User: My target is a Propionibacteriales protein containing a mycothiol-dependent maleylpyruvate isomerase metal-binding domain. Where does this 84-residue minibinder sit on it?

Target: MQATDELDRAVDSVVAALTPAIDRDWQTPAGSLDWSCRFTAEHVAHCQLAYAMQLASRAPSHYVRFFSRAIEDSTTAQVLELLEACGRLLSAVVRAAQPTDRGFHPYGMADAEGTAGMGCIELLVHGGDIAAGLGLPFAPPSDVCAWVLARMFPDRQAECASLGSADVDPWAALQWATGRISLPGLPDVGSKWRWHSAPLADH

Starting binder: NEELYKETITLFKELREVIKNADDDSEDDKKIISEYTDKIVKLLKIIKGSITERQFRVVKEQFFNVFEGLTPEQKVELFDNIFK

Structure prediction before any mutation:
Amino acid sequence: MQATDELDRAVDSVVAALTPAIDRDWQTPAGSLDWSCRFTAEHVAHCQLAYAMQLASRAPSHYVRFFSRAIEDSTTAQVLELLEACGRLLSAVVRAAQPTDRGFHPYGMADAEGTAGMGCIELLVHGGDIAAGLGLPFAPPSDVCAWVLARMFPDRQAECASLGSADVDPWAALQWATGRISLPGLPDVGSKWRWHSAPLADH
Amino acid sequence: NEELYKETITLFKELREVIKNADDDSEDDKKIISEYTDKIVKLLKIIKGSITERQFRVVKEQFFNVFEGLTPEQKVELFDNIFK
């Protein structure tokens, strides 16, 4: 329930931020990524679908083998429709999951809550990359970002708290935890950041 | 760099064949798999940022073709160098 609410709000935030820019040039790079905004959006959609399949099939040690992308001549509006649809599909799968259900990811066997968290990371962090590439503001809800940080980056959350900087913006903290920005008083994370997919009790 | 990209793909394909023919209990086979993985990681670090989106999709496909023959540590290392 709570994890699906956070995921649904992450979807809402990304779609709302990007919809006004559907007529921009989405072949521009997404932020600092080597990927275009179009490719990045298709990657986010693919990840939502892949995570849903991993949890629904209870994949034990591997990925379900498939590729997906938008049909080649899809418009940007149609790519955003795909992204939203895949996010809603993931939300529905998480809502239906049993507490003991697990889906394989290289970073650990994700439970339903962790699967929703992985979906949120792809949506928010890459949503920020796309928004940067298109010159758009992007400010996802602070409480969603805080939830993602706490659930998916418990060590990073502890680092922020230990510095006595009680008012770090959760979106900025999430961007820092995923190597997108520097935060004063904290070491840079770099490109080797990882999330925590398995239940937090296993951490 | 087109040549390094092609070498990376060749190494993935050779690794797939090594995995296919490997004995689960052979330390020599595990060492060969590790050597291929390490070479692929080094090349991925070099070519990152210089390959096209189509080439990236091929790299992703090759990674998934070898995935089940890798240790958890090898899976994570390759994943990081492809997606991060």
């Amino acid at each position: 329930m709570q994890a699906t609410d956070e995921l649904d709000r992450a979807v809402d935030s990304v779609v709302a931020a990007l919809t006004p820019a559907i007529d921009r040039d989405w072949q521009t790079p997404a932020g600092s990524l080597d990927w275009s905004c179009r490719f990045t959006a298709e990657h986010v959609a693919h990840c939502q679908l892949a995570y849903a399949m991993q949890l629904a099939s209870r994949a034990p040690s591997h990925y379900v083998r498939f590729f997906s992308r938008a049909i080649e001549d899809s418009t940007t509006a149609q790519v955003l429709e795909l992204l939203e649809a895949c996010g809603r599909l993931l939300s529905a799968v998480v809502r239906a999951a049993q507490p003991t259900d697990r889906g394989f990811h290289p970073y650990g066997m994700a439970d339903a809550e962790g699967t929703a968290g992985m979906g949120c990371i792809e949506l928010l962090v890459h949503g920020g990359d796309i928004a940067a590439g298109l010159g758009l503001p992007f400010a996802p809800p602070s409480d969603v970002c805080a939830w993602v940080l706490a659930r998916m980056f418990p060590d990073r959350q502890a680092e922020c708290a230990s510095l006595g900087s009680a008012d770090v913006d959760p979106w900025a903290a999430l961007q820092w935890a995923t190597g997108r920005i520097s935060l004063p008083g904290l070491p840079d994370v770099g490109s080797k950041w990882r999330w925590h997919s398995a239940p937090l009790a296993d951490h | 760099n087109e040549e390094l990209y092609k070498e990376t793909i060749t190494l993935f394909k050779e690794l797939r064949e090594v995995i296919k023919n490997a004995d689960d209990d052979s330390e020599d086979d595990k060492k060969i798999i590790s050597e291929y993985t390490d070479k692929i990681v080094k090349l991925l670090k070099i070519i990152k940022g210089s390959i096209t989106e189509r080439q990236f999709r091929v790299v992703k496909e090759q990674f998934f073709n070898v995935f089940e023959g890798l240790t958890p540590e090898q899976k994570v290392e390759l994943f990081d160098n492809i997606f991060k």

Advisor: The site is mostly loops, with some helix and strand. It mixes aromatic target residues, including W35, F39, Y63, F67 and Y107, with charged ones such as E42, R65, R69 and R194. The binder meets it mainly through helices 3 and 4. All structures and outcomes here are predictions from modeling and scoring the interface, not measurements.

User: With the starting binder as the reference, what does R57→M/E61→A do?

Advisor: Computed binding goes down sharply. In the reference, helix 3's R57 forms a salt bridge with target E42 and lies against target F39 and R69, while binder E61 rests on target F67. The mutant cannot be placed reliably. Losing the charge pair and shortening position 61 may both hurt, but their effects are not separated.

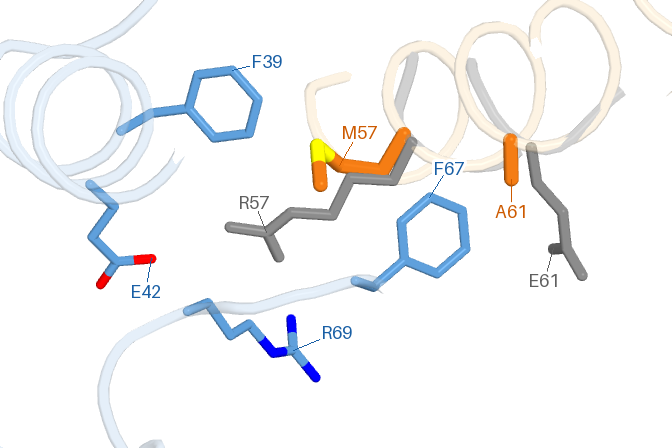
R57→M/E61→A is laid onto the reference pose, with old side chains gray, new ones orange and target F39, E42, F67 and R69 blue. These views use one predicted model apiece and draw its polar contacts as dashes; the text counts only contacts that most of the models share.

User: What about F63→M?

Advisor: This mutant ranks higher and becomes the reference. Binder F63, on helix 3, has no stable contact with the target, whereas methionine settles against target Y63, perhaps because a flexible chain fits where a rigid ring cannot. Hydrogen bonds also appear from binder E68 to target H62 and from binder K75 to the backbone of target S61.

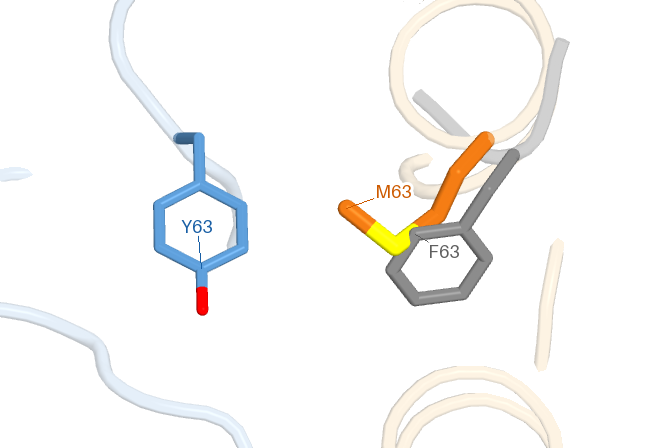
F63→M is shown beside target Y63.

User: And R57→E/M63→Q?

Advisor: It is far inferior by the score. Binder position 57 trades its salt bridge with target E42 for one with R69, and touches target F39 and F67. Glutamine at 63 gives up the packing on target Y63, and binder F83 loses target H43. The new charge pair apparently does not compensate, though either substitution could be responsible.

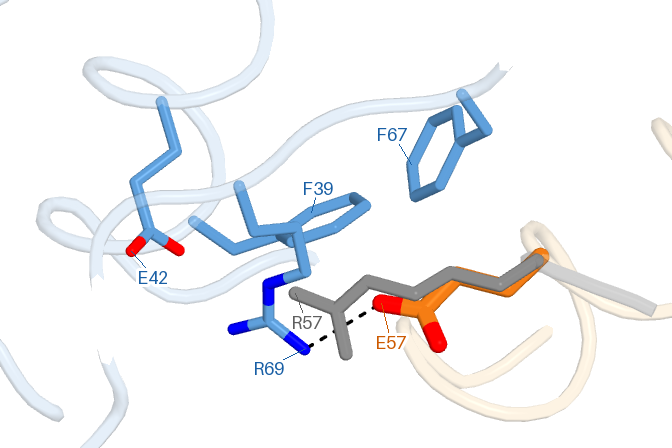
R57→E is shown with target F39, E42, F67 and R69.

User: How does E53→F fare?

Advisor: It is expected to reduce affinity greatly. E53, on helix 3, hydrogen-bonds to both the side chain and backbone of target S36 and leans on target F39. Phenylalanine cannot make those bonds, which may explain why no dependable bound arrangement emerges.

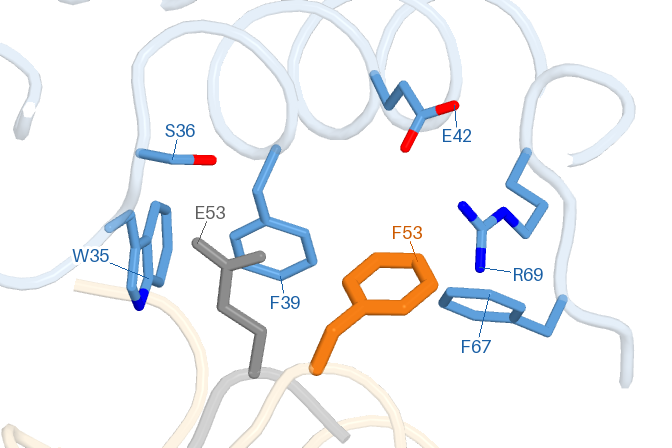
E53→F is shown near target W35, S36 and F39.

User: What happens with K48→H/R57→W?

Advisor: The mutant ranks much lower. Binder loop position 48 goes from no lasting contact to grazing target D34. Tryptophan at 57 lies against target F39 and F67 but cannot form the salt bridge to E42. Each mutant replacing R57 falls steeply, suggesting that this bridge matters, although each carries a second substitution.

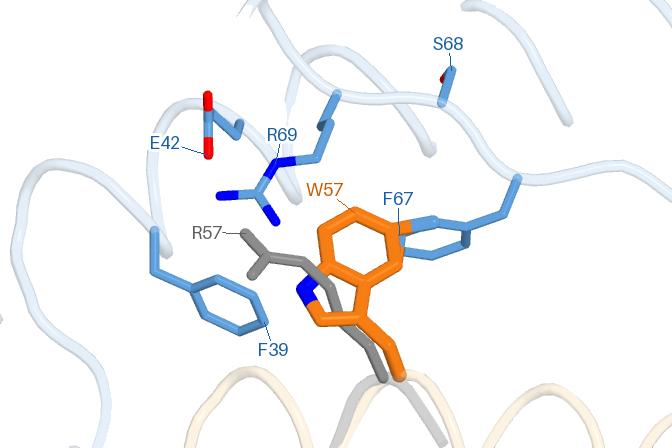
R57→W is shown among target F39, E42, F67 and R69.

User: And E61→D/F79→I?

Advisor: Computed binding drops steeply. In the reference, binder E61 touches target F67, and F79 on helix 4 nestles against target H105, P106 and Y107. The mutant's placement is uncertain. A shorter acid and a branched chain in place of a ring could each weaken packing.

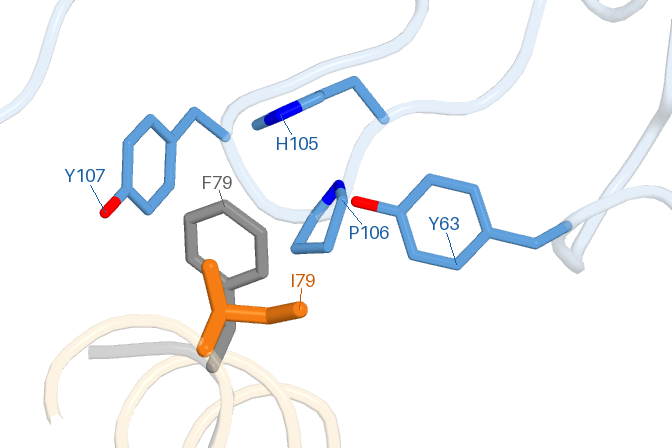
F79→I is shown with target Y63, H105, P106 and Y107.

User: What does K60→E/F64→L do?

Advisor: It is superior by the score, and both helix 3 substitutions join the reference. Position 60 exchanges a hydrogen bond to target H46 for packing against target F67. Leucine at 64 keeps the contact with target Y63, while the backbone hydrogen bond to target R65 disappears. An acid may suit this arginine-bearing region better than lysine, but the contacts do not clearly explain the gain.

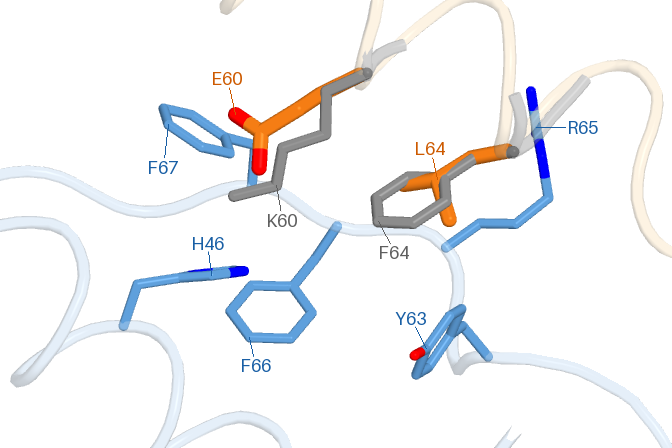
K60→E/F64→L is shown with target H46, Y63, R65 and F67.

User: How about G49→L/F79→S?

Advisor: This one ranks far lower. Binder loop position 49 only brushes target D34 either way. Serine at 79 retains target P106 but loses H105 and Y107. Elsewhere, binder F83 shifts from target H43 to Y63, and binder K45 comes near the like-charged target K192. Losing the ring at 79 seems the likelier cause, though it is not isolated.

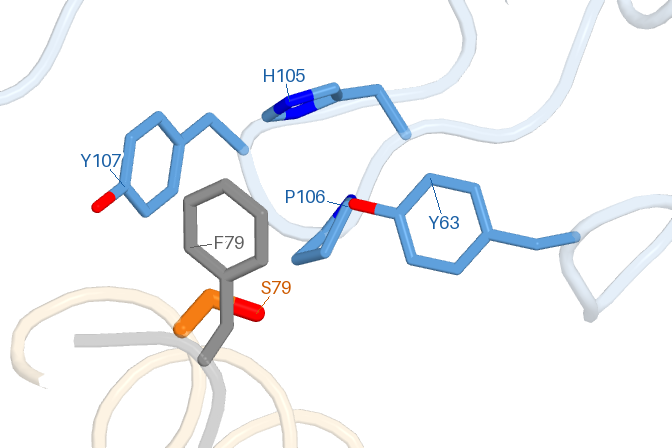
F79→S is shown with target Y63, H105, P106 and Y107.

User: And D80→I?

Advisor: A large reduction in affinity is expected. D80, on helix 4, makes a hydrogen bond to target Y107 and a salt bridge with target R194. Isoleucine can supply neither, and the mutant has no trustworthy pose, so this acid probably anchors the helix.

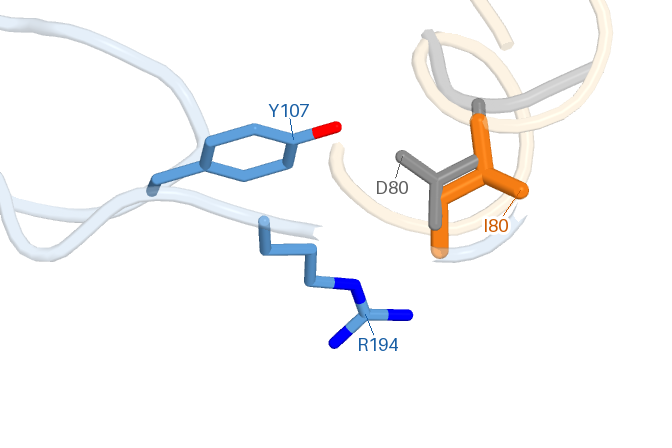
D80→I is laid onto the reference pose beside target Y107 and R194.

User: What about R54→E/F83→Y?

Advisor: Computed binding goes up, making this the reference. R54, on helix 3, has no regular partner, whereas glutamate forms a salt bridge with target R69. On helix 4, tyrosine at 83 keeps target H43 and adds W35. Target F67 also gains binder L64 as a contact and loses binder R57. Better charge matching and broader aromatic packing may both contribute.

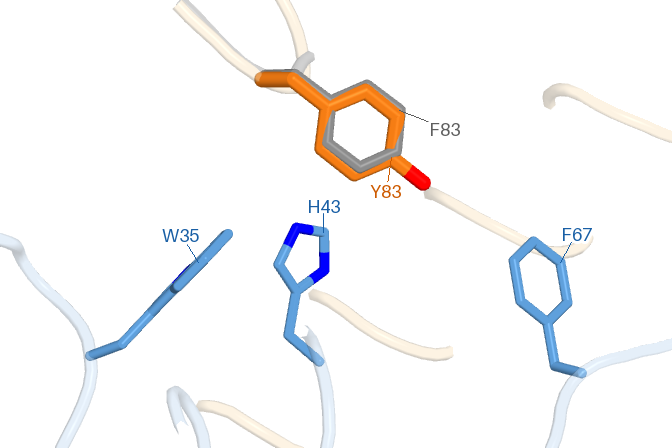
F83→Y is shown with target W35, H43 and F67.

User: How does K75→Q compare?

Advisor: It ranks about level, so the reference stays. This helix 4 position loses its hydrogen bond to the backbone of target S61 and only skims target F104. Binder K48 gains a salt bridge with target D34, so the lost bond may be either minor or offset.

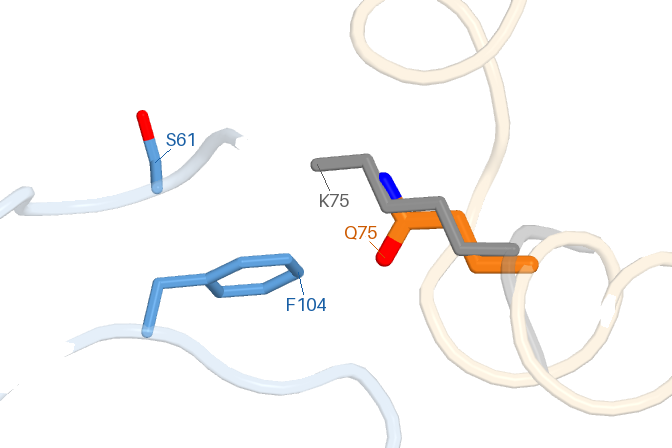
K75→Q is shown near target S61 and F104.

User: And N65→D/K75→Q together?

Advisor: Computed binding is essentially unchanged, and neither is kept. On helix 3, position 65 turns a hydrogen bond with target R65 into a salt bridge. Glutamine at 75 again loses the hydrogen bond, making just light contact with target S61 and F104.

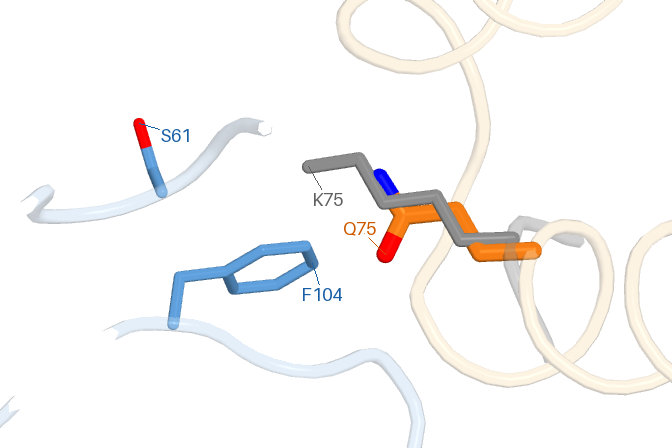
K75→Q in the double mutant is shown near target S61 and F104.

User: What does E60→I/E61→D do?

Advisor: It is much inferior by the score. Isoleucine at 60 still lies against target F67, but the shorter aspartate at 61 hardly reaches it. Binder R57 replaces L64 on that ring, and binder Y83 loses target W35. Lost charge at 60, lost reach at 61, or both may be responsible.

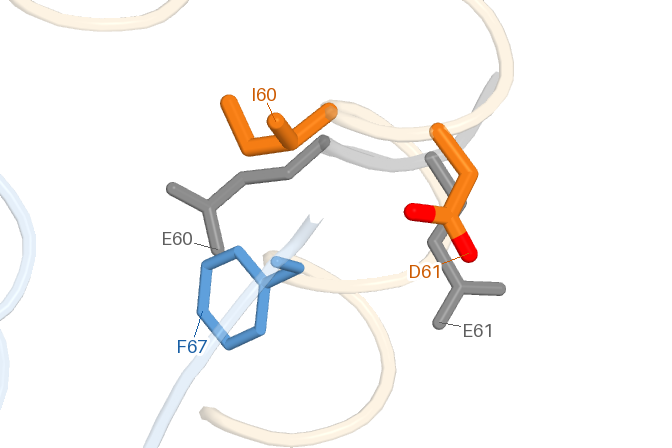
E60→I/E61→D is shown beside target F67.

User: What about F79→Y?

Advisor: Expected affinity stays about the same, and the reference keeps F79. Tyrosine preserves the packing on target H105, P106 and Y107 and adds a hydrogen bond to H105. The ring seems to do the work, with little net benefit from the hydroxyl.

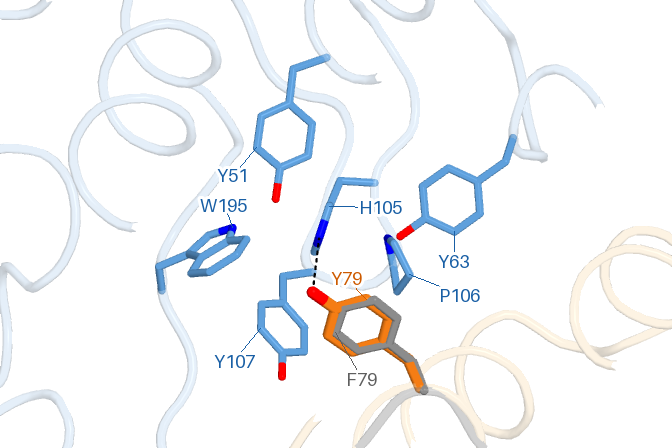
F79→Y is shown with target Y63, H105, P106 and Y107.

User: And N65→D alone?

Advisor: It roughly ties with the reference and is not carried forward. The hydrogen bond to target R65 again becomes a salt bridge. The extra attraction may be balanced by the cost of pulling water away from the charges.

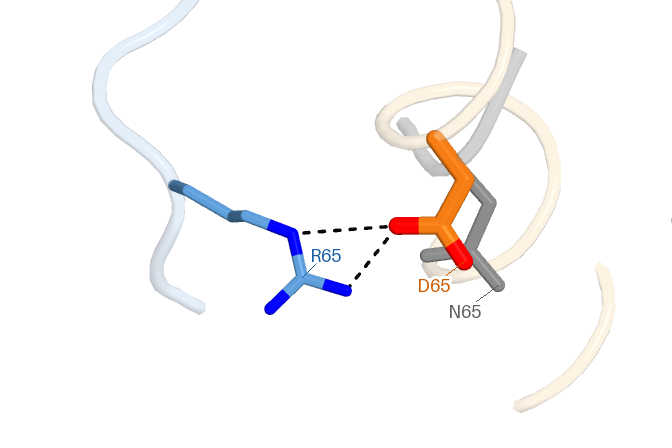
N65→D is shown beside target R65.

User: Which design ranks highest overall?

Advisor: The one carrying R54→E/K60→E/F63→M/F64→L/F83→Y, which is far superior to the start by the score.

Final binder: NEELYKETITLFKELREVIKNADDDSEDDKKIISEYTDKIVKLLKIIKGSITEEQFRVVEEQMLNVFEGLTPEQKVELFDNIYK

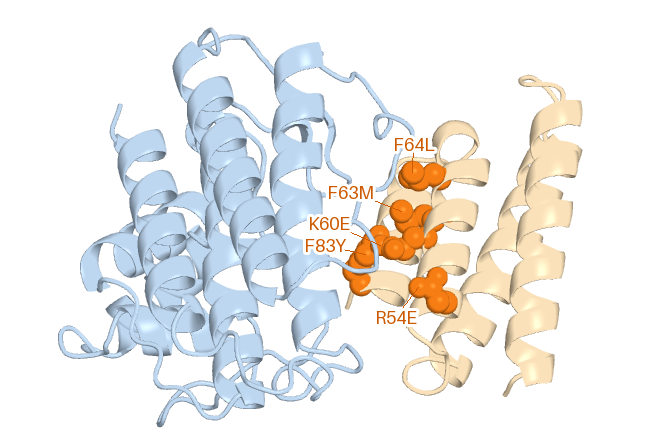
The whole final complex shows the target in pale blue and the binder in pale orange, with side chains that differ from the start as orange spheres.

User: What does this target want from a binder?

Advisor: The predictions favor well-matched polar anchors around a packed core. On helix 3, that means E53 to hydrogen-bond with target S36, probably R57 to pair with target E42, and flexible M63 against target Y63. On helix 4, it means D80 for target Y107 and R194, and an aromatic ring, phenylalanine or tyrosine, at 79 against target H105, P106 and Y107.

Binder E60 with L64, around target F67 and Y63, is favored as a pair. So is E54 with Y83, the acid facing target R69 and the ring meeting target W35 and H43. Binder positions 65 and 75 tolerate the polar alternatives tried.

The predictions argue against hydrophobic replacements for the acids at binder positions 53 and 80. Less certainly, since the evidence comes from double mutants, they also argue against replacing R57, shortening E61 or removing the ring at 79.